The target is Cmr5, a protein associated with type III-B CRISPR systems, here from Rhodospirillales.

Target sequence: MIAPSTDKHTLDQRRAAHAWEAVTSMTKQIKQQPDKAKAFRGQAKKLPMRIMAAGLGHGLAFVREKGKAPELLSQIGDWVLNKSRNRDSVAPRPGESALLKTIIEKDALFLRRATDEVLAYLLWLNRFAAIELPDADDDD

The site is mostly helical, spanning target residues D12 to K28 and W124 to E132, with H9 on a loop. It mixes nonpolar side chains (W20, W124, F128, I131) with charged ones (D12, R127, E132). The design is a 76-residue minibinder that meets it mainly through its second and third helices.

Starting binder: MSRELRRMRREYRRNLRKLERLARESGDPDVILAAGQFRRVKKFMFEEIDPREPDYRTLLVVAGEFLAAAVEKALA

Structure prediction before any mutation:
């Protein structure tokens, strides 16, 4: 599947395209791992409010501690750290804890910018997840 | 709704029907799965979301380009 080009697309279009692919990847797991798809959907649904109430680090740590939605953390981290910039050849920082580790290492300006970016990304992610993934009430 | 958005919606419908035909003709499970995804997104874009929402154009652009790419892949 060909992702939109950075030369022809706005940041918001690129954000939406990444979120689309993240949700599509989870749809391929519904049959064999339905609980993972439900956890991804449920944690993604609740994460914006957790971030707004207690900050990005607390929201991401909550998802990490639950341990049920590692792909959610990996996709958010990949977008923020590796793909949101106009550079495809930069060595990525891999792993579901990459953004949490980066938040600890960086300053308050990074944290503010990352928070805004995660919230914008989650808007698209949750839109596609609501269309494609099973709803998981009370998975908090 | 703008003329451009109406044209993009018509193109989406056309490409979706084409992908659904290719799915039926090939029986390829990957194409069948993709066609289902784009049909569900069409329902959302055409029947559920207000086209005046500020994000509508972005949604239609992104979904349309992925659909067009899926059609090209299915033809190859």
């Amino acid at each position: 599947m060909i992702a939109p080009s950075t030369d022809k697309h706005t940041l918001d279009q690129r954000r939406a395209a990444h979120a689309w692919e993240a949700v599509t990847s989870m749809t391929k797991q519904i049959k064999q791992q339905p609980d993972k798809a439900k956890a991804f959907r449920g944690q993604a649904k609740k994460l914006p409010m957790r971030i707004m109430a207690a900050g990005l680090g607390h929201g991401l740590a909550f998802v990490r501690e639950k341990g049920k939605a590692p792909e959610l953390l990996s996709q958010i981290g990949d977008w923020v750290l590796n793909k949101s910039r106009n550079r495809d050849s930069v060595a990525p920082r891999p792993g579901e804890s990459a953004l949490l580790k980066t938040i600890i290492e960086k300053d308050a300006l990074f944290l503010r910018r990352a928070t805004d970016e995660v919230l914008a990304y989650l808007l698209w992610l949750n839109r596609f997840a609501a269309i494609e993934l099973p709803d998981a009430d009370d998975d908090d | 709704m703008s003329r451009e958005l109406r044209r993009m919606r018509r193109e989406y419908r056309r490409n979706l029907r084409k992908l659904e035909r290719l799915a039926r003709e090939s029986g390829d499970p990957d194409v069948i799965l993709a066609a289902g995804q784009f049909r569900r997104v069409k329902k959302f874009m055409f029947e559920e979301i207000d086209p005046r929402e500020p994000d509508y154009r972005t949604l239609l652009v992104v979904a349309g380009e992925f659909l067009a790419a899926a059609v090209e892949k299915a033809l190859a």

All structures and binding outcomes here are computed rather than measured. Each variant is built on the baseline, the best design so far, and compared with it.

What happens when the binder takes R40Y and V41R together in helix 2?

Result: The pair is strongly disfavored by the calculation, and no reliable pose emerges. In the baseline, R40 forms a salt bridge with target E132 and V41 rests on target W20. Losing the charge pair or placing a charge in a nonpolar spot could each be responsible.

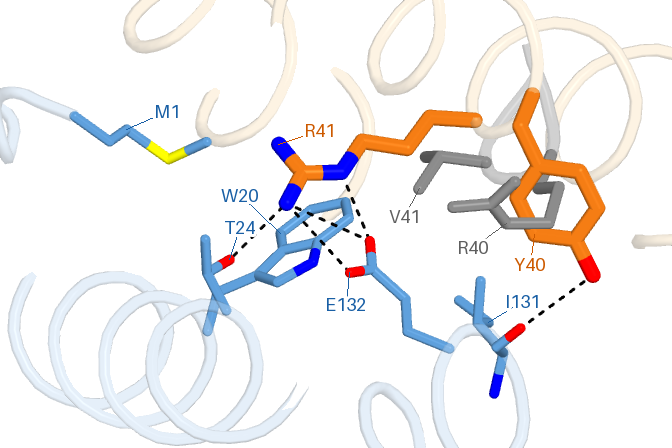
R40Y and V41R near target W20, T24, I131 and E132, with old side chains gray, new ones orange and target residues blue. Dashes in these pictures mark polar contacts in a single prediction; some don't hold up in repeat predictions, and the text doesn't count them.

What about V41M alone?

Result: This swap is predicted to strengthen binding and becomes the baseline. Where valine reaches only target W20, methionine also meets F128 and I131. Its longer, flexible side chain probably fills the nonpolar space between them.

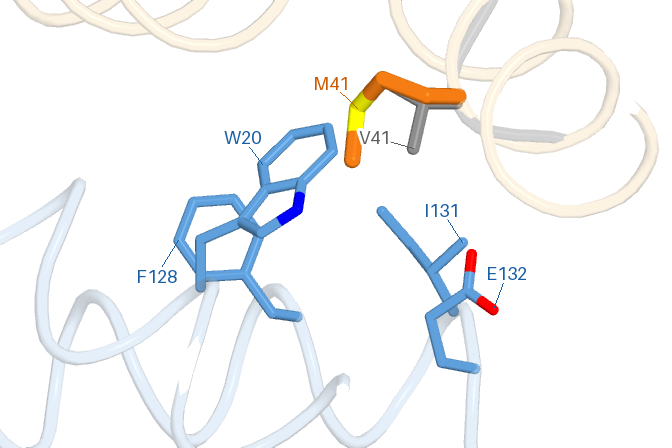
V41M with target W20, F128, I131 and E132.

How does Q37L, one turn earlier in helix 2, fare?

Result: It scores far below the baseline, with no dependable placement on the target. Binder Q37 lies against target W20 and E132 and hydrogen-bonds to T24. Leucine's side chain cannot make such a bond, which suggests that this position needs a polar group.

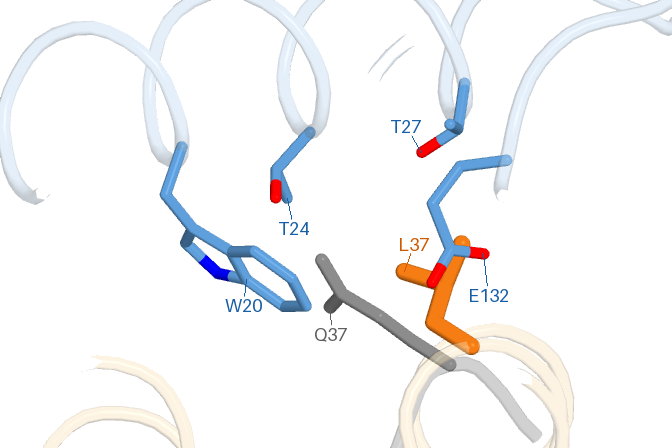
Q37L with target W20, T24, T27 and E132.

What does L59R do in helix 3?

Result: The swap is predicted to weaken binding greatly, and the pose becomes uncertain. Binder L59 nestles against target W124 and F128. Arginine would bring a charge into that aromatic patch, where shedding its water is likely costly.

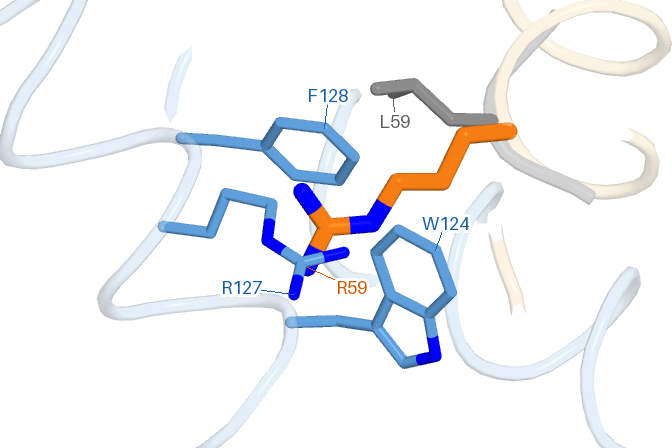
L59R laid onto the earlier design's pose, with target W124, R127 and F128.

And E65L, farther along that helix?

Result: The calculation disfavors it. Binder E65 both touches target H9 and hydrogen-bonds to it, while leucine keeps only the touch. A polar or acidic group may suit this histidine's surroundings better.

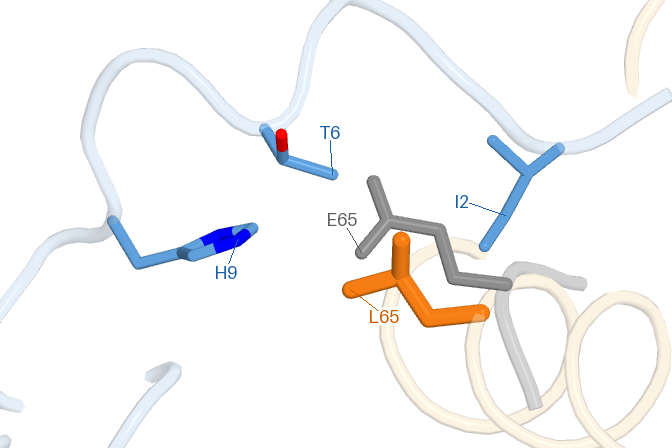
E65L with target I2, T6 and H9.

Suppose F38M in helix 2 is combined with T58D in helix 3?

Result: The variant falls far below the baseline. Binder M38 contacts target W20, as phenylalanine does. D58 keeps threonine's contacts with target Q13 and W124 and adds a hydrogen bond to Q13, but sits close to the negative D12. Binder A63 also loses W20. Charge repulsion is a plausible cause, though neither swap is tested alone.

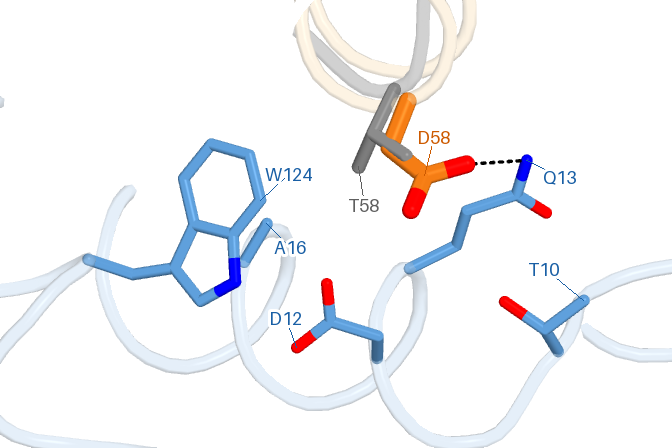
T58D with target T10, D12, Q13, A16 and W124.

What follows from F66W in helix 3?

Result: Predicted binding weakens sharply. Binder F66 lies against target I2, A17, W20 and E21. Tryptophan keeps A17 and W20 and gains A16, but leaves I2 and E21. The larger ring may be hard to accommodate here.

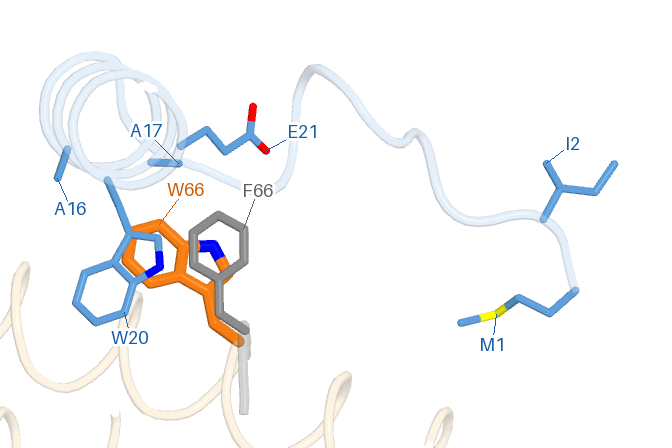
F66W with target M1, I2, A16, A17, W20 and E21.

How do D55E, in the loop before helix 3, and A69E, within that helix, fare together?

Result: They score about level with the baseline and are not kept. Binder E55 still touches target W124, but loses both aspartate's salt bridge to R127 and its closeness to the like-charged D12, effects that may cancel. Position 69 touches target I2 either way.

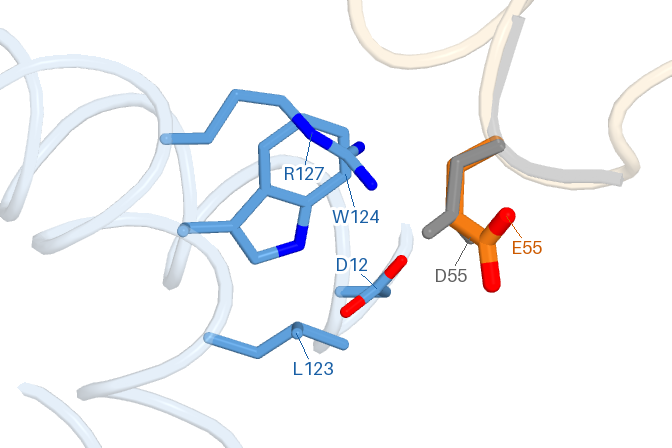
D55E with target D12, L123, W124 and R127.

What if R40E is paired with A69V?

Result: The calculation strongly disfavors this variant. Reversing the charge at binder position 40 removes the salt bridge to target E132, and glutamate only grazes I131. V69 loses target I2. Elsewhere, binder Q37 loses W20 and its bond to T24, and E65 no longer packs against H9. The charge reversal is a likely culprit, but V69 may contribute.

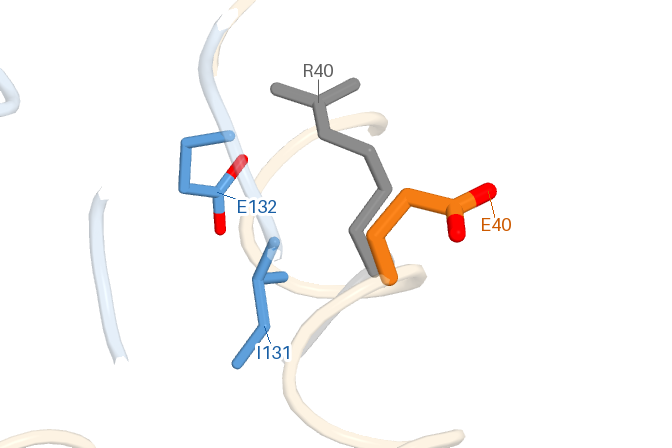
R40E with target I131 and E132.

What comes of A63F in helix 3?

Result: It scores far below the baseline. Phenylalanine keeps alanine's contact with target W20 and adds F128, yet binder Q37 loses its bond to T24, F38 loses W20, and V62 loses A16. The rigid ring seems to gain its contact by displacing its neighbors.

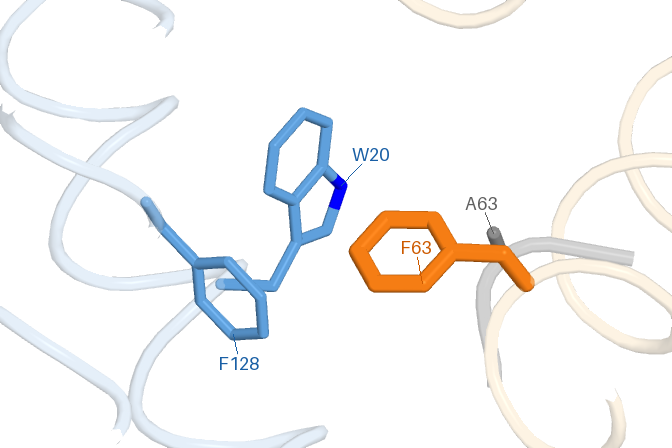
A63F with target W20 and F128.

How does the calculation treat F44Y in helix 2?

Result: The swap is favored and joins M41 in the baseline. Both rings lie against target R127 and I131, so the contacts do not explain the gain. A hydroxyl may simply suit the polar surroundings of an arginine.

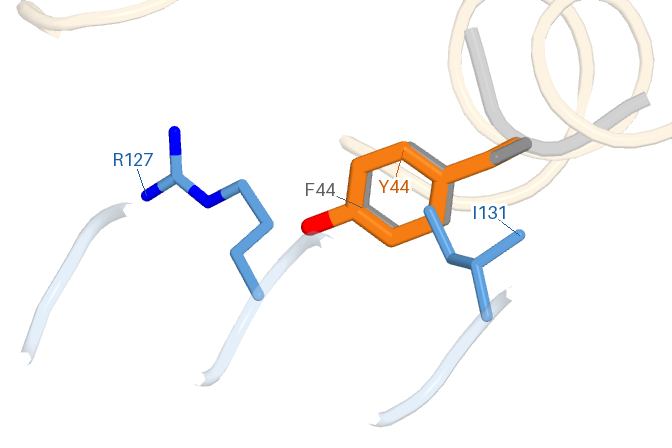
F44Y with target R127 and I131.

And K43R, next door?

Result: Predicted binding is essentially unchanged, so K43 stays. Neither side chain makes lasting contact with the target, and the positive charge is preserved.

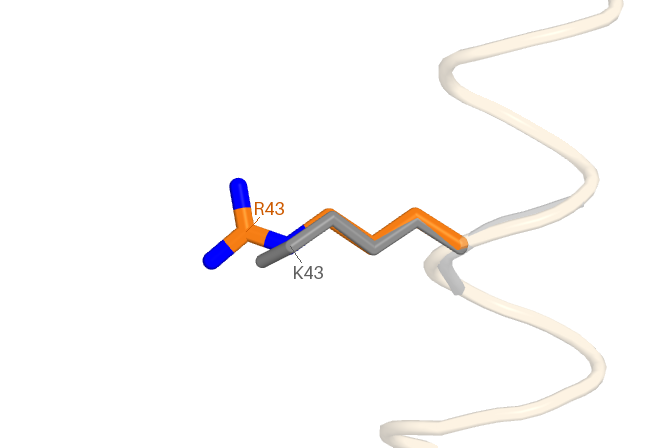
K43R, with no target residue near enough to be drawn.

What does A34Q do earlier in helix 2?

Result: It roughly ties with the baseline and is set aside. Like alanine, the longer, polar glutamine finds no consistent partner on the target.

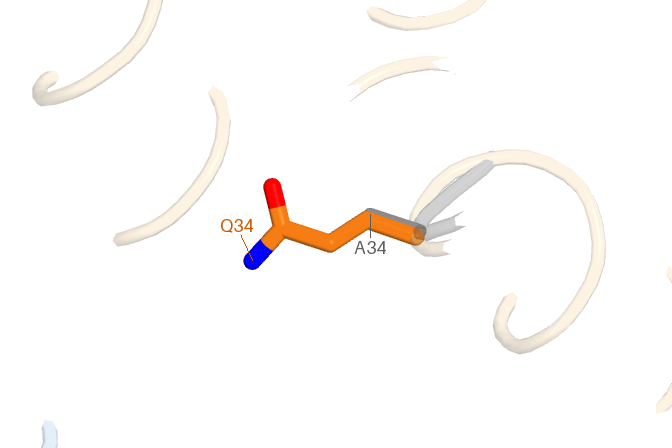
A34Q, with no target residue within drawing range.

What happens with F66A?

Result: The variant scores about the same, and F66 is retained. Alanine keeps target W20 but gives up A17 and E21, and binder A63 loses W20. Meanwhile binder L33 gains target K28 and Q37 gains packing against T24, perhaps in compensation. Position 66 appears to tolerate shrinking better than growing.

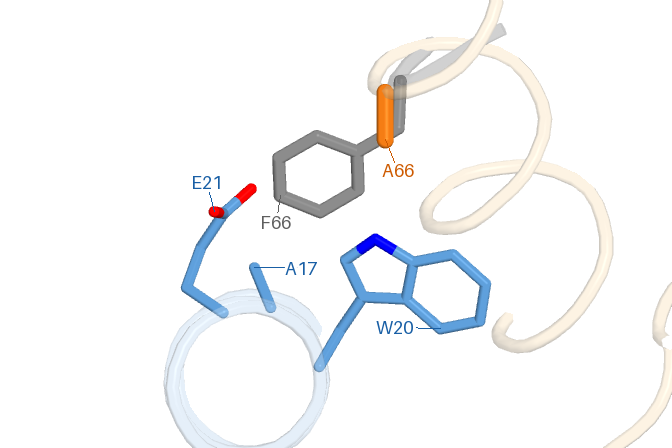
F66A with target A17, W20 and E21.

How do Q37N and A63M behave together?

Result: The pair scores above the baseline, and both swaps are carried forward. Binder N37 keeps target W20 and E132, while its hydrogen bond goes to T27 instead of T24. M63 adds target F128 to W20, and binder L33 now meets T27 and K28. Asparagine preserves the polarity that leucine lacks, and methionine may bend into space where phenylalanine cannot fit. Neither swap can be credited alone.

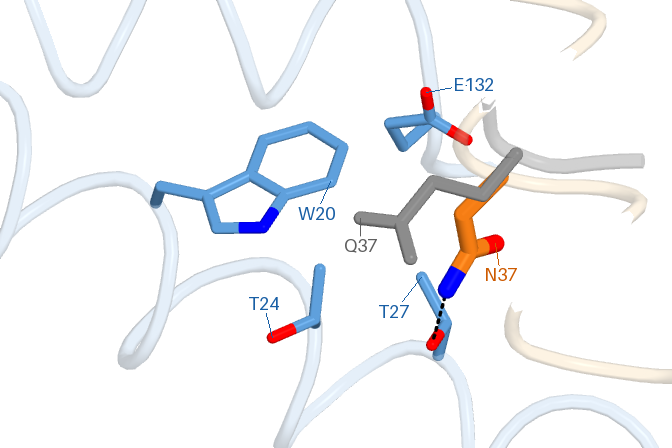
Q37N with target W20, T24, T27 and E132.

What is the effect of E65D?

Result: The calculation is about indifferent, so E65 remains. The shorter aspartate loses the hydrogen bond to target H9 and only brushes it. Since leucine is disfavored here, charge or polarity may matter more than that particular bond.

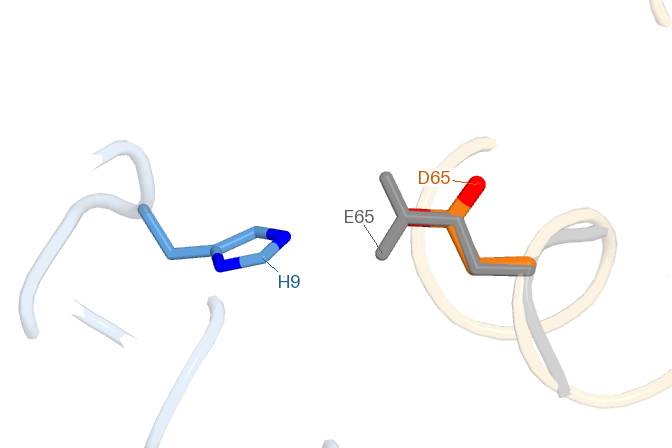
E65D with target H9.

What about M41T together with M63N?

Result: Binding is predicted to weaken greatly, and no trustworthy pose is found. In the baseline both methionines contact target W20 and F128, and M41 also reaches I131. Shorter, polar side chains probably leave this nonpolar patch poorly covered, though their separate effects are unknown.

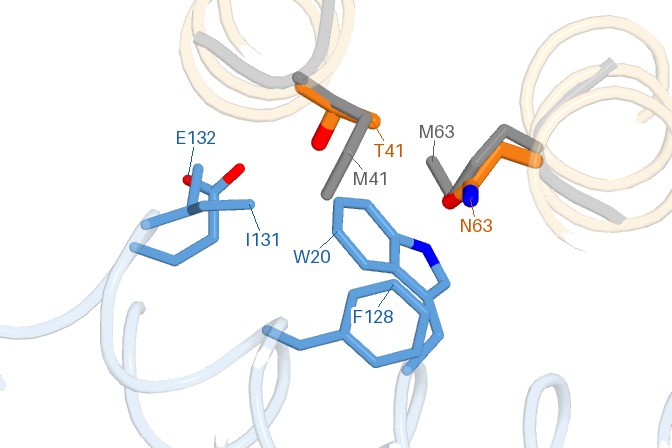
M41T and M63N laid onto the earlier design's pose, with target W20, F128, I131 and E132.

The best design overall carries Q37N, V41M, F44Y and A63M. It scores far above the start, and its interface is predicted with confidence.

Final binder: MSRELRRMRREYRRNLRKLERLARESGDPDVILAAGNFRRMKKYMFEEIDPREPDYRTLLVVMGEFLAAAVEKALA

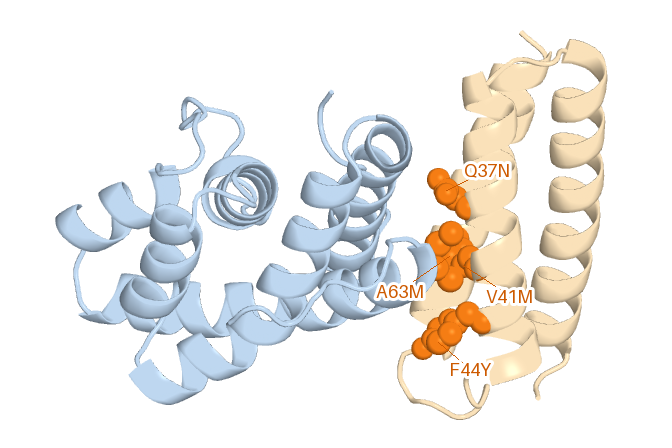
The whole final complex, with the target pale blue, the binder pale orange and side chains that differ from the start as orange spheres.

So what does this target want? The predictions favor nonpolar cover for its W20, W124, F128 and I131: flexible methionine at binder position 41 and leucine at 59. They also favor methionine at 63 in combination with asparagine at 37, a small polar residue that bonds to target T27. Tyrosine is preferred to phenylalanine at 44, beside target R127. Around this core, the best design keeps R40 opposite target E132, neutral T58 near D12, and an acid at 65 near H9. Binder F38 and V62 add packing, while positions 34, 43 and 66 tolerate glutamine, arginine and alanine, respectively.

The predictions argue against arginine at 59, leucine at 37 or 65, phenylalanine at 63 and tryptophan at 66. Paired swaps also suggest, less firmly, avoiding polar or charged side chains at 41, asparagine at 63, and acids facing the target's E132 or D12 from positions 40 and 58.